# Side-chain changes in an antibody Fv against A-type ATP synthase subunit F

The target is subunit F of the A-type ATP synthase from Methanococcales.

Target sequence: MRIGVVGDPDVVAGFRLAGLTDVYEVNSPEQAAKAIEELNSNSEIGLIITTERIGEKIRDAISSIKKVVVEVPDKNGPIVRENDPVKVLVRNAVGVDIK

Starting Fv: VH: EVQLVESGGGLVQPGGSLRLSCAASGFTFSDHGMNWVRQAPGKGLEWVGEIRSKRYGYTTHYAESVKGRFTISRDDSKNSLYLQMNSLKTEDTAVYYCARLGTTDLSSSSGGTKYKPWGQGTTVTVSS VL: DIVMTQTPLSLSVTPGQPASISCKSSQSFDENDGFGGVNWVLQKPGQSPQRLIYENSYRASGVPDRFSGSGSGTDFTLKISRVEAEDVGVYYCMQTLQGVTFGQGTKLEIK

Predicted starting complex, target first:
Amino acid sequence: MRIGVVGDPDVVAGFRLAGLTDVYEVNSPEQAAKAIEELNSNSEIGLIITTERIGEKIRDAISSIKKVVVEVPDKNGPIVRENDPVKVLVRNAVGVDIK
Amino acid sequence: EVQLVESGGGLVQPGGSLRLSCAASGFTFSDHGMNWVRQAPGKGLEWVGEIRSKRYGYTTHYAESVKGRFTISRDDSKNSLYLQMNSLKTEDTAVYYCARLGTTDLSSSSGGTKYKPWGQGTTVTVSS
Amino acid sequence: DIVMTQTPLSLSVTPGQPASISCKSSQSFDENDGFGGVNWVLQKPGQSPQRLIYENSYRASGVPDRFSGSGSGTDFTLKISRVEAEDVGVYYCMQTLQGVTFGQGTKLEIK
């Protein structure tokens, strides 16, 4: 099972440095929705990561798919809390080297 | 088909209270932030406030003109949005709309018209 | 709060002629990411508002291509290349970056 990422250039750069290869750099809601659809149809992808900002813009597209989508803060997003269980799960996904 | 139907409007005296409801259908209500927008007679649109989805902790934000007097809530099990209005003033007289404002209409299966962001409105009149 | 200022507030147009509406924000939007932008909304007489343009320049589904949006930073424009009788109503610009703020509205009438 692999992880797909849909993000702006800064987010994508961070995930690439973490070793993820199924990464889509997008700069519009249309590109983001297309990337989500492509990742959803890929049987090797089990989890999709995007940002809260992107998720709000394409909420209907995300609601229409079955795969789990995790939304992380972008660099303009809310303050990250160390003890937030959702944030801890996201941090583990971002910080894990993929072997 | 996406529908947003507001109800609960009526005539009320200044200082009174009123509760508006919005029934949603045709989309996954619990995934979306929801908004109240109002329009005074002969005036422009004014945002009243929002409540975010469960994913974002149901947080609320309000326009300064209503802060402390109005409370937005939702019941995802009933696909319903609410506006509790207290300490009403004559300047609160308006048509109140329930709306989805933050998403785009991106797929042909979703269609722009299928995912309309606005209801038909309910009228609140505050007068002595 | 982000203030959205529209000009003109009223516009009377001969059918078939172009129209242009300006909207100026009190703060710059972050359009480098492609996800911060202005929406344009039309309220036809006796109807609920409807979305025309999102994210500065993308037409909502079913909106004729004679409507176009443009702009960046603090300055945004809605253009109608050829006004038709069905285009009458009040046009609002709207931001959703920080809460929601509407412009004052521009009433479009046919001469």
């Amino acid at each position: 099972m692999r992880i797909g990422v849909v993000g702006d250039p800064d987010v994508v750069a961070g995930f690439r440095l973490a070793g993820l290869t199924d990464v889509y750099e997008v700069n519009s809601p249309e590109q983001a929705a297309k990337a989500i659809e492509e990742l959803n149809s890929n049987s090797e992808i089990g989890l999709i990561i995007t940002t809260e900002r992107i998720g709000e813009k394409i909420r209907d597209a995300i609601s229409s798919i079955k795969k789990v989508v995790v939304e992380v803060p972008d660099k303009n997003g809310p303050i990250v809390r160390e003890n937030d269980p959702v944030k801890v799960l996201v941090r583990n996904a971002v910080g894990v080297d993929i072997k | 088909e996406v529908q947003l139907v507001e109800s609960g409007g009526g005539l009320v005296q200044p200082g009174g209270s009123l509760r508006l409801s919005c029934a949603a259908s045709g989309f996954t209500f619990s995934d979306h932030g929801m908004n109240w927008v109002r329009q005074a007679p002969g005036k422009g649109l004014e945002w009243v406030g929002e409540i975010r989805s469960k994913r974002y902790g149901y947080t609320t934000h309000y326009a300064e003109s209503v802060k402390g007097r109005f409370t937005i809530s939702r019941d995802d099990s009933k696909n319903s949005l609410y506006l509790q209005m207290n300490s009403l003033k004559t300047e609160d007289t308006a048509v109140y709309y329930c709306a989805r404002l933050g998403t785009t209409d991106l797929s042909s299966s979703s269609g722009g018209t299928k995912y309309k962001p606005w209801g038909q409105g309910t009228t609140v009149t505050v007068s002595s | 709060d982000i203030v959205m200022t529209q000009t003109p507030l009223s516009l009377s147009v001969t059918p078939g002629q172009p129209a242009s509406i300006s909207c100026k924000s009190s703060q710059s939007f972050d359009e480098n990411d492609g996800f911060g932008g202005v929406n344009w909304v039309l309220q036809k007489p006796g109807q609920s508002p409807q979305r025309l343009i999102y994210e500065n320049s993308y037409r909502a589904s079913g909106v004729p291509d004679r409507f176009s949006g443009s702009g960046s930073g603090t300055d945004f424009t809605l253009k109608i290349s050829r006004v038709e009788a069905e285009d009458v109503g009040v046009y609002y610009c709207m931001q959703t970056l920080q809460g929601v703020t509407f412009g004052q509205g521009t009433k479009l009438e046919i001469k």

The site covers the target's helical residues P29 to A33 and E52 to S63, loop residues D8 and V26 to S28, and strand residues V69 to E71. Binder residues are marked VH or VL, and unmarked residues belong to the target. Numbering is sequential along each chain. All structures and outcomes are computed, and none is confirmed by experiment.

## Round 1: VH Y56H

VH Y56H scores level with the starting design, which remains the working design. The CDR-H2 tyrosine rests against E52 and E56 and hydrogen bonds to E56, R59 and E71. Histidine only grazes the first three, so those hydrogen bonds appear dispensable.

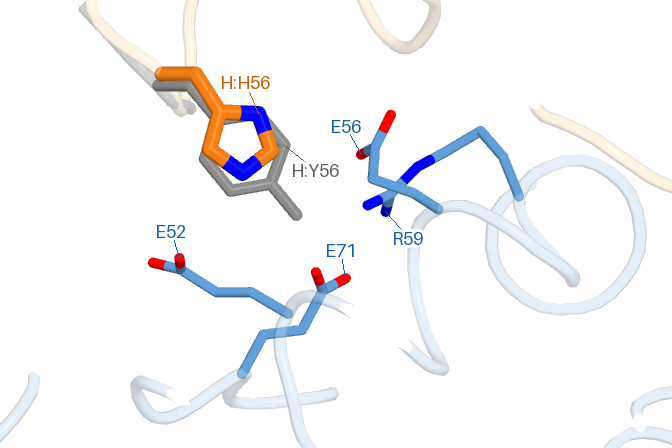
VH Y56H near E52, E56, R59 and E71, with the old side chain gray, the new one orange and target residues blue. Throughout, dashed lines are the polar contacts of just the one model drawn; only those that persist from model to model count as bonds in the text.

## Round 2: VH Y56P

VH Y56P underperforms in silico and is dropped. The variant has no reliable predicted placement on the target. Since histidine gives up the tyrosine's hydrogen bonds without penalty, the likelier cause is proline's constrained backbone or the loss of an aromatic ring.

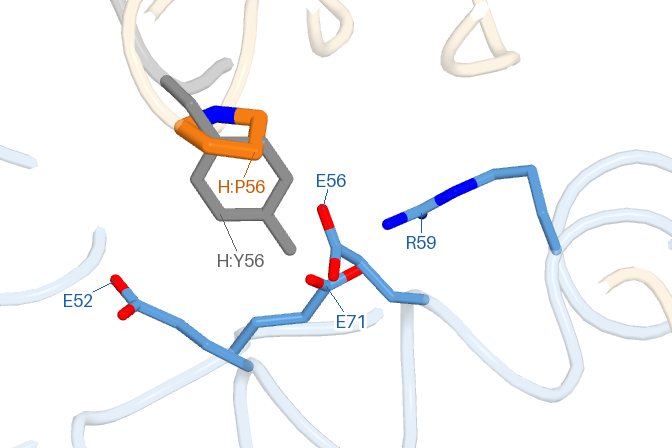
VH Y56P with E52, E56, R59 and E71.

## Round 3: VH D31N

The predicted effect of VH D31N is negative. The CDR-H1 aspartate lies against R59, makes a backbone hydrogen bond with it and also bonds to S63. Asparagine leaves the complex uncertain. It preserves the shape, which suggests that the negative charge near R59 matters.

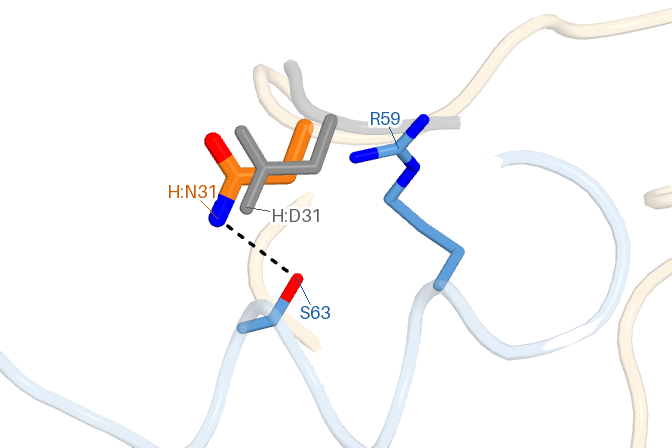
VH D31N with R59 and S63.

## Round 4: VL Y58L

VL Y58L makes no appreciable difference and is not kept. Both side chains sit against E30 from CDR-L2, so this contact does not seem to need a ring or a hydroxyl.

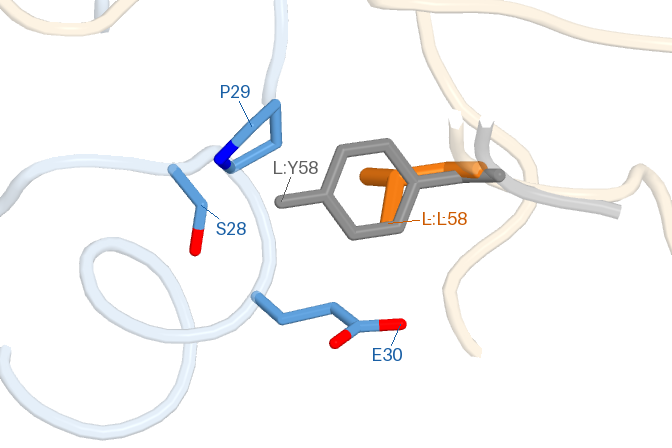
VL Y58L beside S28, P29 and E30.

## Round 5: VH H32E

With VH H32E, the Fv is predicted to bind worse. The CDR-H1 histidine leans on R59 and hydrogen bonds to D60. Glutamate's contacts cannot be assigned with confidence, but an acid here plausibly repels D60.

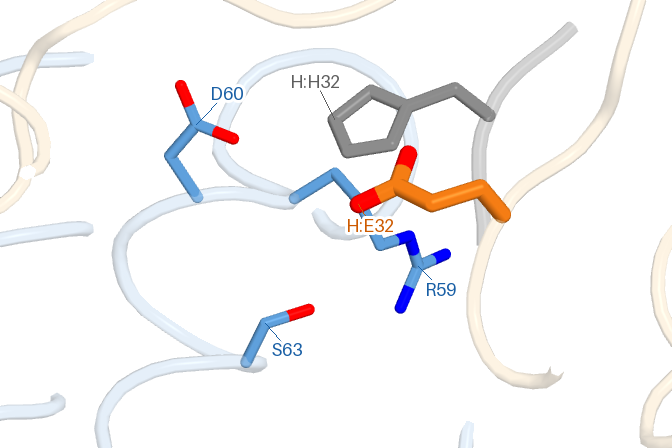
VH H32E with R59, D60 and S63.

## Round 6: VH Y115N

VH Y115N scores about the same as the working design and is set aside. This CDR-H3 tyrosine only brushes D60, and asparagine makes no consistent contact, as fits a peripheral position.

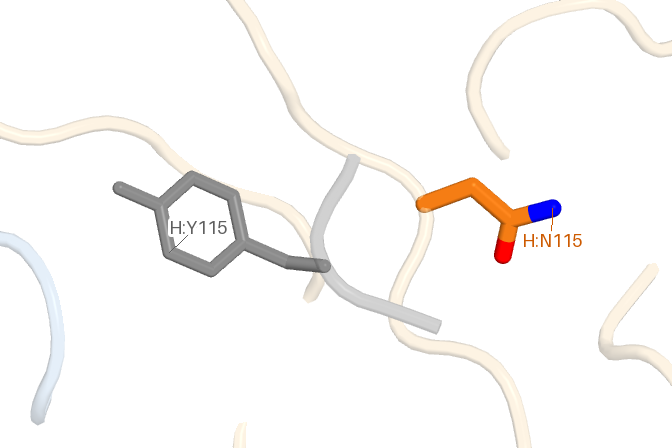
VH Y115N, with the old binder overlaid on the new pose and no target residue close enough to draw.

## Round 7: VH L106P

The modelled interaction gets weaker with VH L106P. The CDR-H3 leucine nestles among P29, E30, A33 and I58, bridging both helical stretches. The variant cannot be placed reliably. Proline probably covers less of this patch and may also bend the loop.

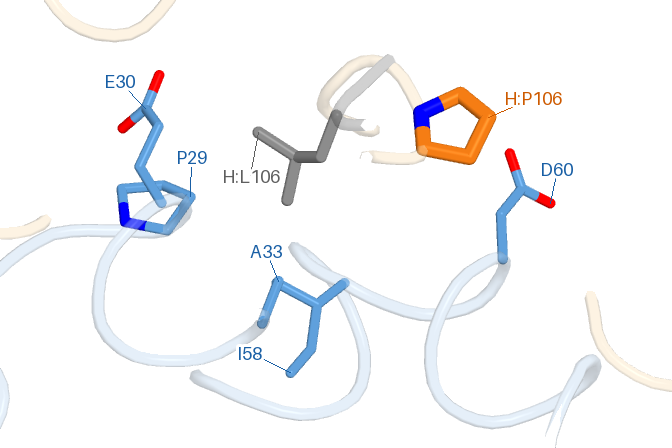
VH L106P overlaid on the earlier pose, with P29, E30, A33, I58 and D60.

## Round 8: VH R55T

VH R55T scores below the working design. The CDR-H2 arginine lies against E71 and forms a salt bridge with it, despite the like charge of nearby R59. Threonine, short and neutral, gives no dependable pose, and the missing bridge is a likely cause.

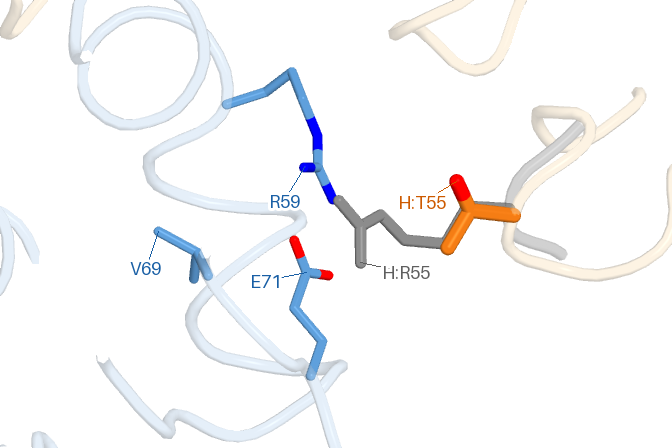
VH R55T with R59, V69 and E71.

## Round 9: VH R55G

VH R55G also underperforms in silico, again with an uncertain complex. Glycine has no side chain to offer E71. Both replacements suggest that the salt bridge is worth more than any relief from repulsion with R59.

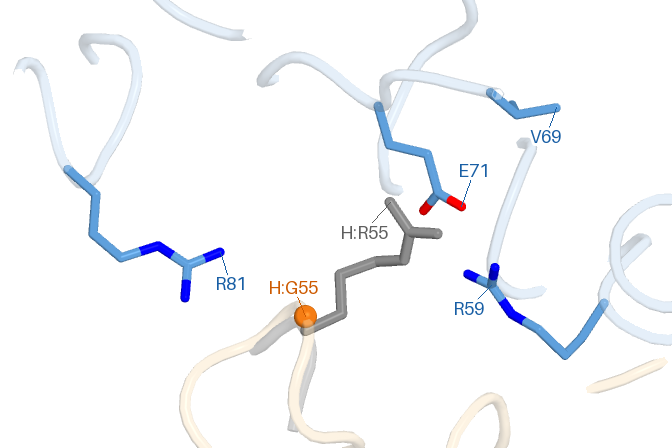
VH R55G with R59, V69, E71 and R81.

## Round 10: VL F35I

VL F35I is predicted to bind worse. The CDR-L1 phenylalanine fits between V26, N27, S28, P29 and A32 on one side and R53, I54 and K57 on the other. No trustworthy pose emerges for isoleucine. Hydrophobicity alone seems insufficient where a broad, flat ring spans both surfaces.

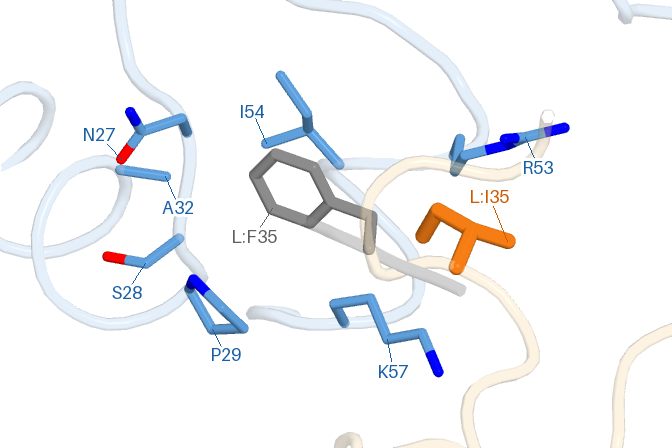
VL F35I overlaid on the earlier pose, with N27, S28, P29, A32, R53, I54 and K57.

## Round 11: VH T104Y

The predicted effect of VH T104Y is neutral, so the working design is still the starting Fv. Both residues touch P29 from CDR-H3 and make a backbone-to-backbone hydrogen bond with K57. Tyrosine adds packing against K57 without evident gain, so the backbone may be what counts.

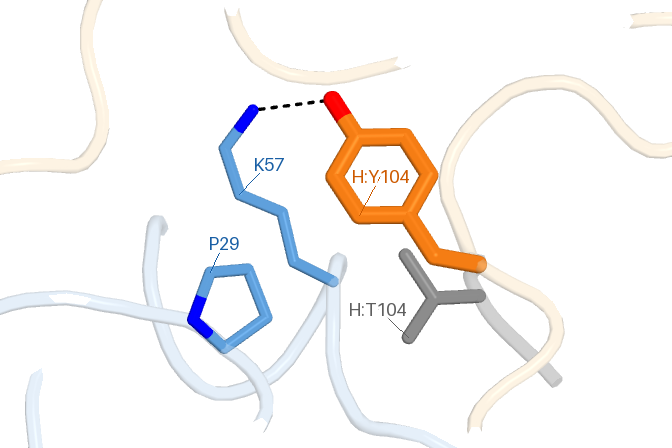
VH T104Y with P29 and K57.

## Round 12: VL G34P

VL G34P scores far above the working design and is carried forward. The CDR-L1 glycine only skims N27, S28 and P29, whereas proline presses against R53, I54 and K57. The binder shifts: VL D33 gains a salt bridge with K57, VL Y58 reaches S28, and VL F35 leaves A32. Proline may help both by adding nonpolar surface and by stiffening the loop.

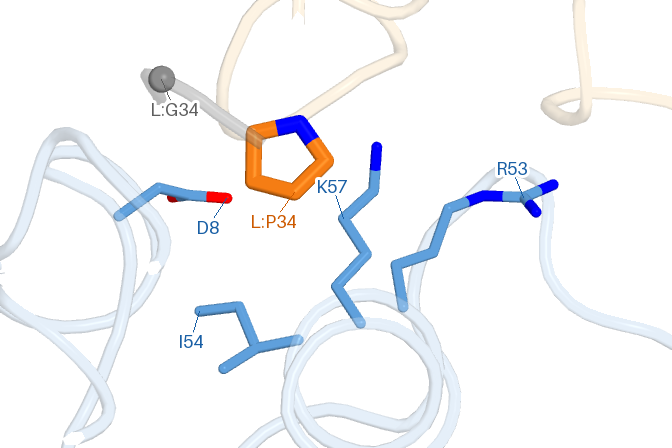
VL G34P, with the old binder overlaid on the new pose, near D8, R53, I54 and K57.

## Round 13: VL E55Y

The modelled interaction gets much weaker with VL E55Y, and the change is dropped. The CDR-L2 glutamate contacts P29 and forms a salt bridge with K57, while tyrosine keeps only P29. As the pose moves, VL P34 trades R53 and I54 for D8, VL F35 regains A32, and VH R55 loses a hydrogen bond to the V69 backbone. The charge pair with K57 appears to help position the whole Fv.

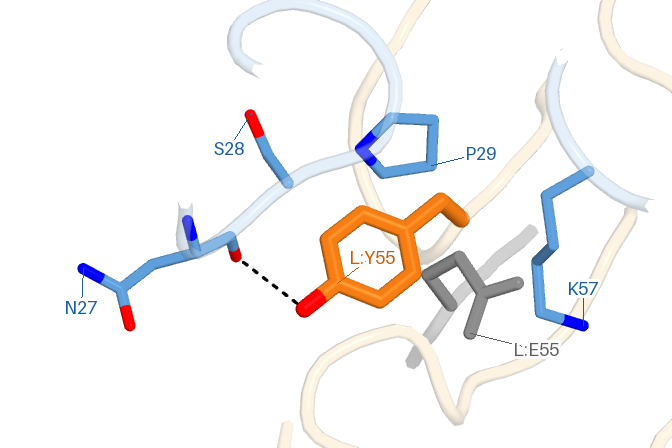
VL E55Y with N27, S28, P29 and K57.

## Round 14: VH H32R

VH H32R scores far below the working design. Arginine could in principle pair with D60, but the variant has no reliable pose. Its length and its charge beside R59 may both be at fault. With glutamate also unfavorable, compact, largely neutral histidine seems to suit the spot next to R59 and D60.

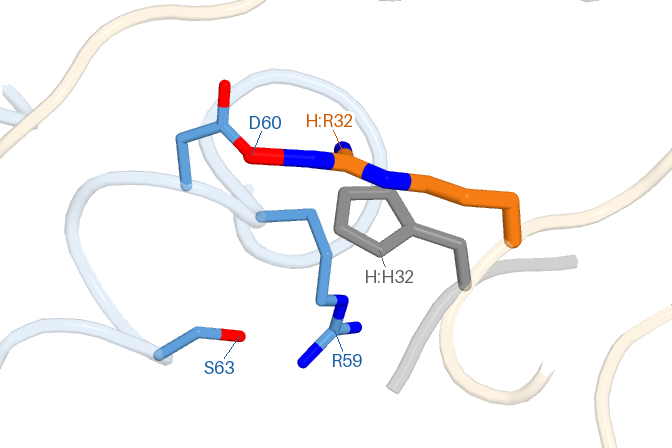
VH H32R with R59, D60 and S63.

## Round 15: VL D33Y

VL D33Y has a negative predicted effect. The CDR-L1 aspartate's salt bridge with K57 gives way to tyrosine contacts with D8, R53 and D74, including a hydrogen bond to D74. VL P34 moves from R53 and I54 to N27, and VH T103 loses its bond to the R59 backbone. The new contacts apparently do not repay these losses.

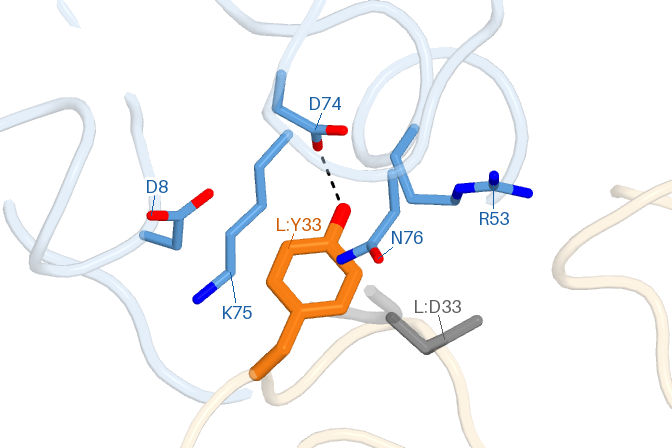
VL D33Y, with the old binder overlaid on the new pose, near D8, R53, D74, K75 and N76.

## Round 16: VH G33R

VH G33R outperforms the working design in silico and joins VL G34P in it. The CDR-H1 glycine has no stable contact, while arginine reaches E56 to form a salt bridge. That pairing seems to outweigh losing the VH Y56 hydrogen bond to R59 and the VL Y58 contact with S28.

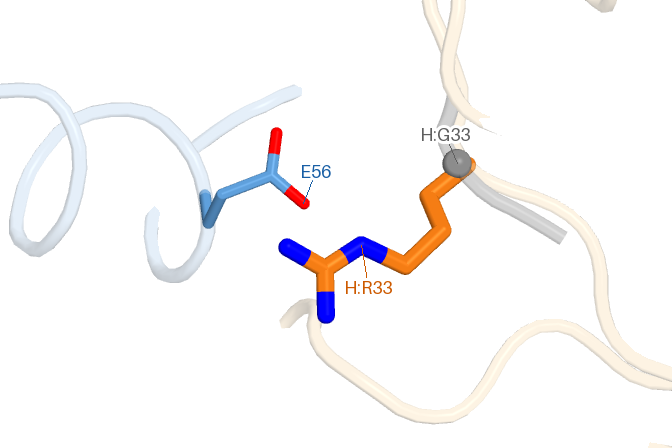
VH G33R with E56.

## Round 17: VH G102Y

VH G102Y is predicted to bind better and is kept. Glycine and tyrosine alike only graze E56 and K57 from CDR-H3, so direct contacts do not explain the gain. VH R33 now also lies against E56 and VL Y58 regains S28, which hints at an indirect effect.

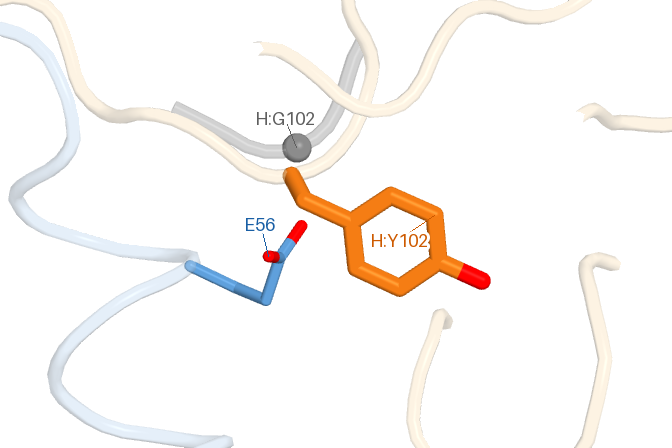
VH G102Y with E56.

## The design with VL G34P, VH G33R and VH G102Y

The best design carries these three changes. It scores far above the start, and its interface is predicted with confidence.

Final Fv: VH: EVQLVESGGGLVQPGGSLRLSCAASGFTFSDHRMNWVRQAPGKGLEWVGEIRSKRYGYTTHYAESVKGRFTISRDDSKNSLYLQMNSLKTEDTAVYYCARLYTTDLSSSSGGTKYKPWGQGTTVTVSS VL: DIVMTQTPLSLSVTPGQPASISCKSSQSFDENDPFGGVNWVLQKPGQSPQRLIYENSYRASGVPDRFSGSGSGTDFTLKISRVEAEDVGVYYCMQTLQGVTFGQGTKLEIK

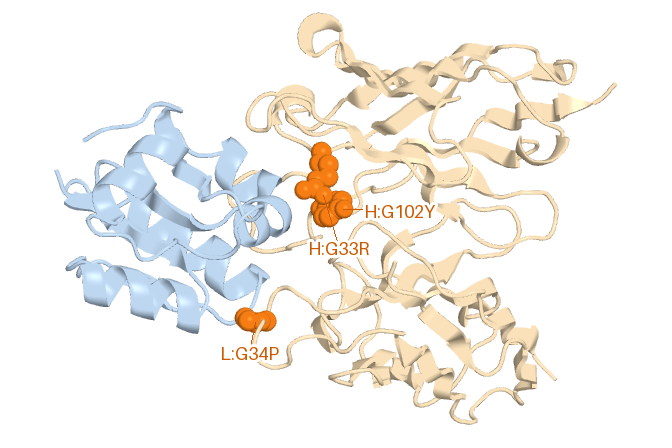
The final complex, with the target pale blue, the binder pale orange and the side chains that differ from the start as orange spheres.

## What this target wants from a binder

The predictions favor matching the target's exposed charges. VH R33 pairs with E56, VH R55 with E71, and VH R100, which no round tests, with D60. Acidic VL E55 pairs with K57, and VL D33 with K57 or, in the final model, R53. Around R59 and D60, the models prefer aspartate at VH 31 and histidine at VH 32.

Between P29 and the helix bearing I54 and I58, they favor shaped nonpolar side chains: an aromatic ring at VL 35 and leucine at VH 106. Proline at VL 34 gives the largest predicted gain, although its partners vary and end as D8 and N27. Tyrosine at VH 102 is favored for less clear reasons, next to VH T103 and VH T104, which bond to the backbone of E56 and K57.

The predictions argue against trading salt bridges for aromatic bulk, removing the charge at VH 31 or VH 55, adding either charge at VH 32, and placing proline at VH 56 or VH 106. They tolerate histidine at VH 56, tyrosine at VH 104, asparagine at VH 115 and leucine at VL 58, each tested alone on the starting Fv.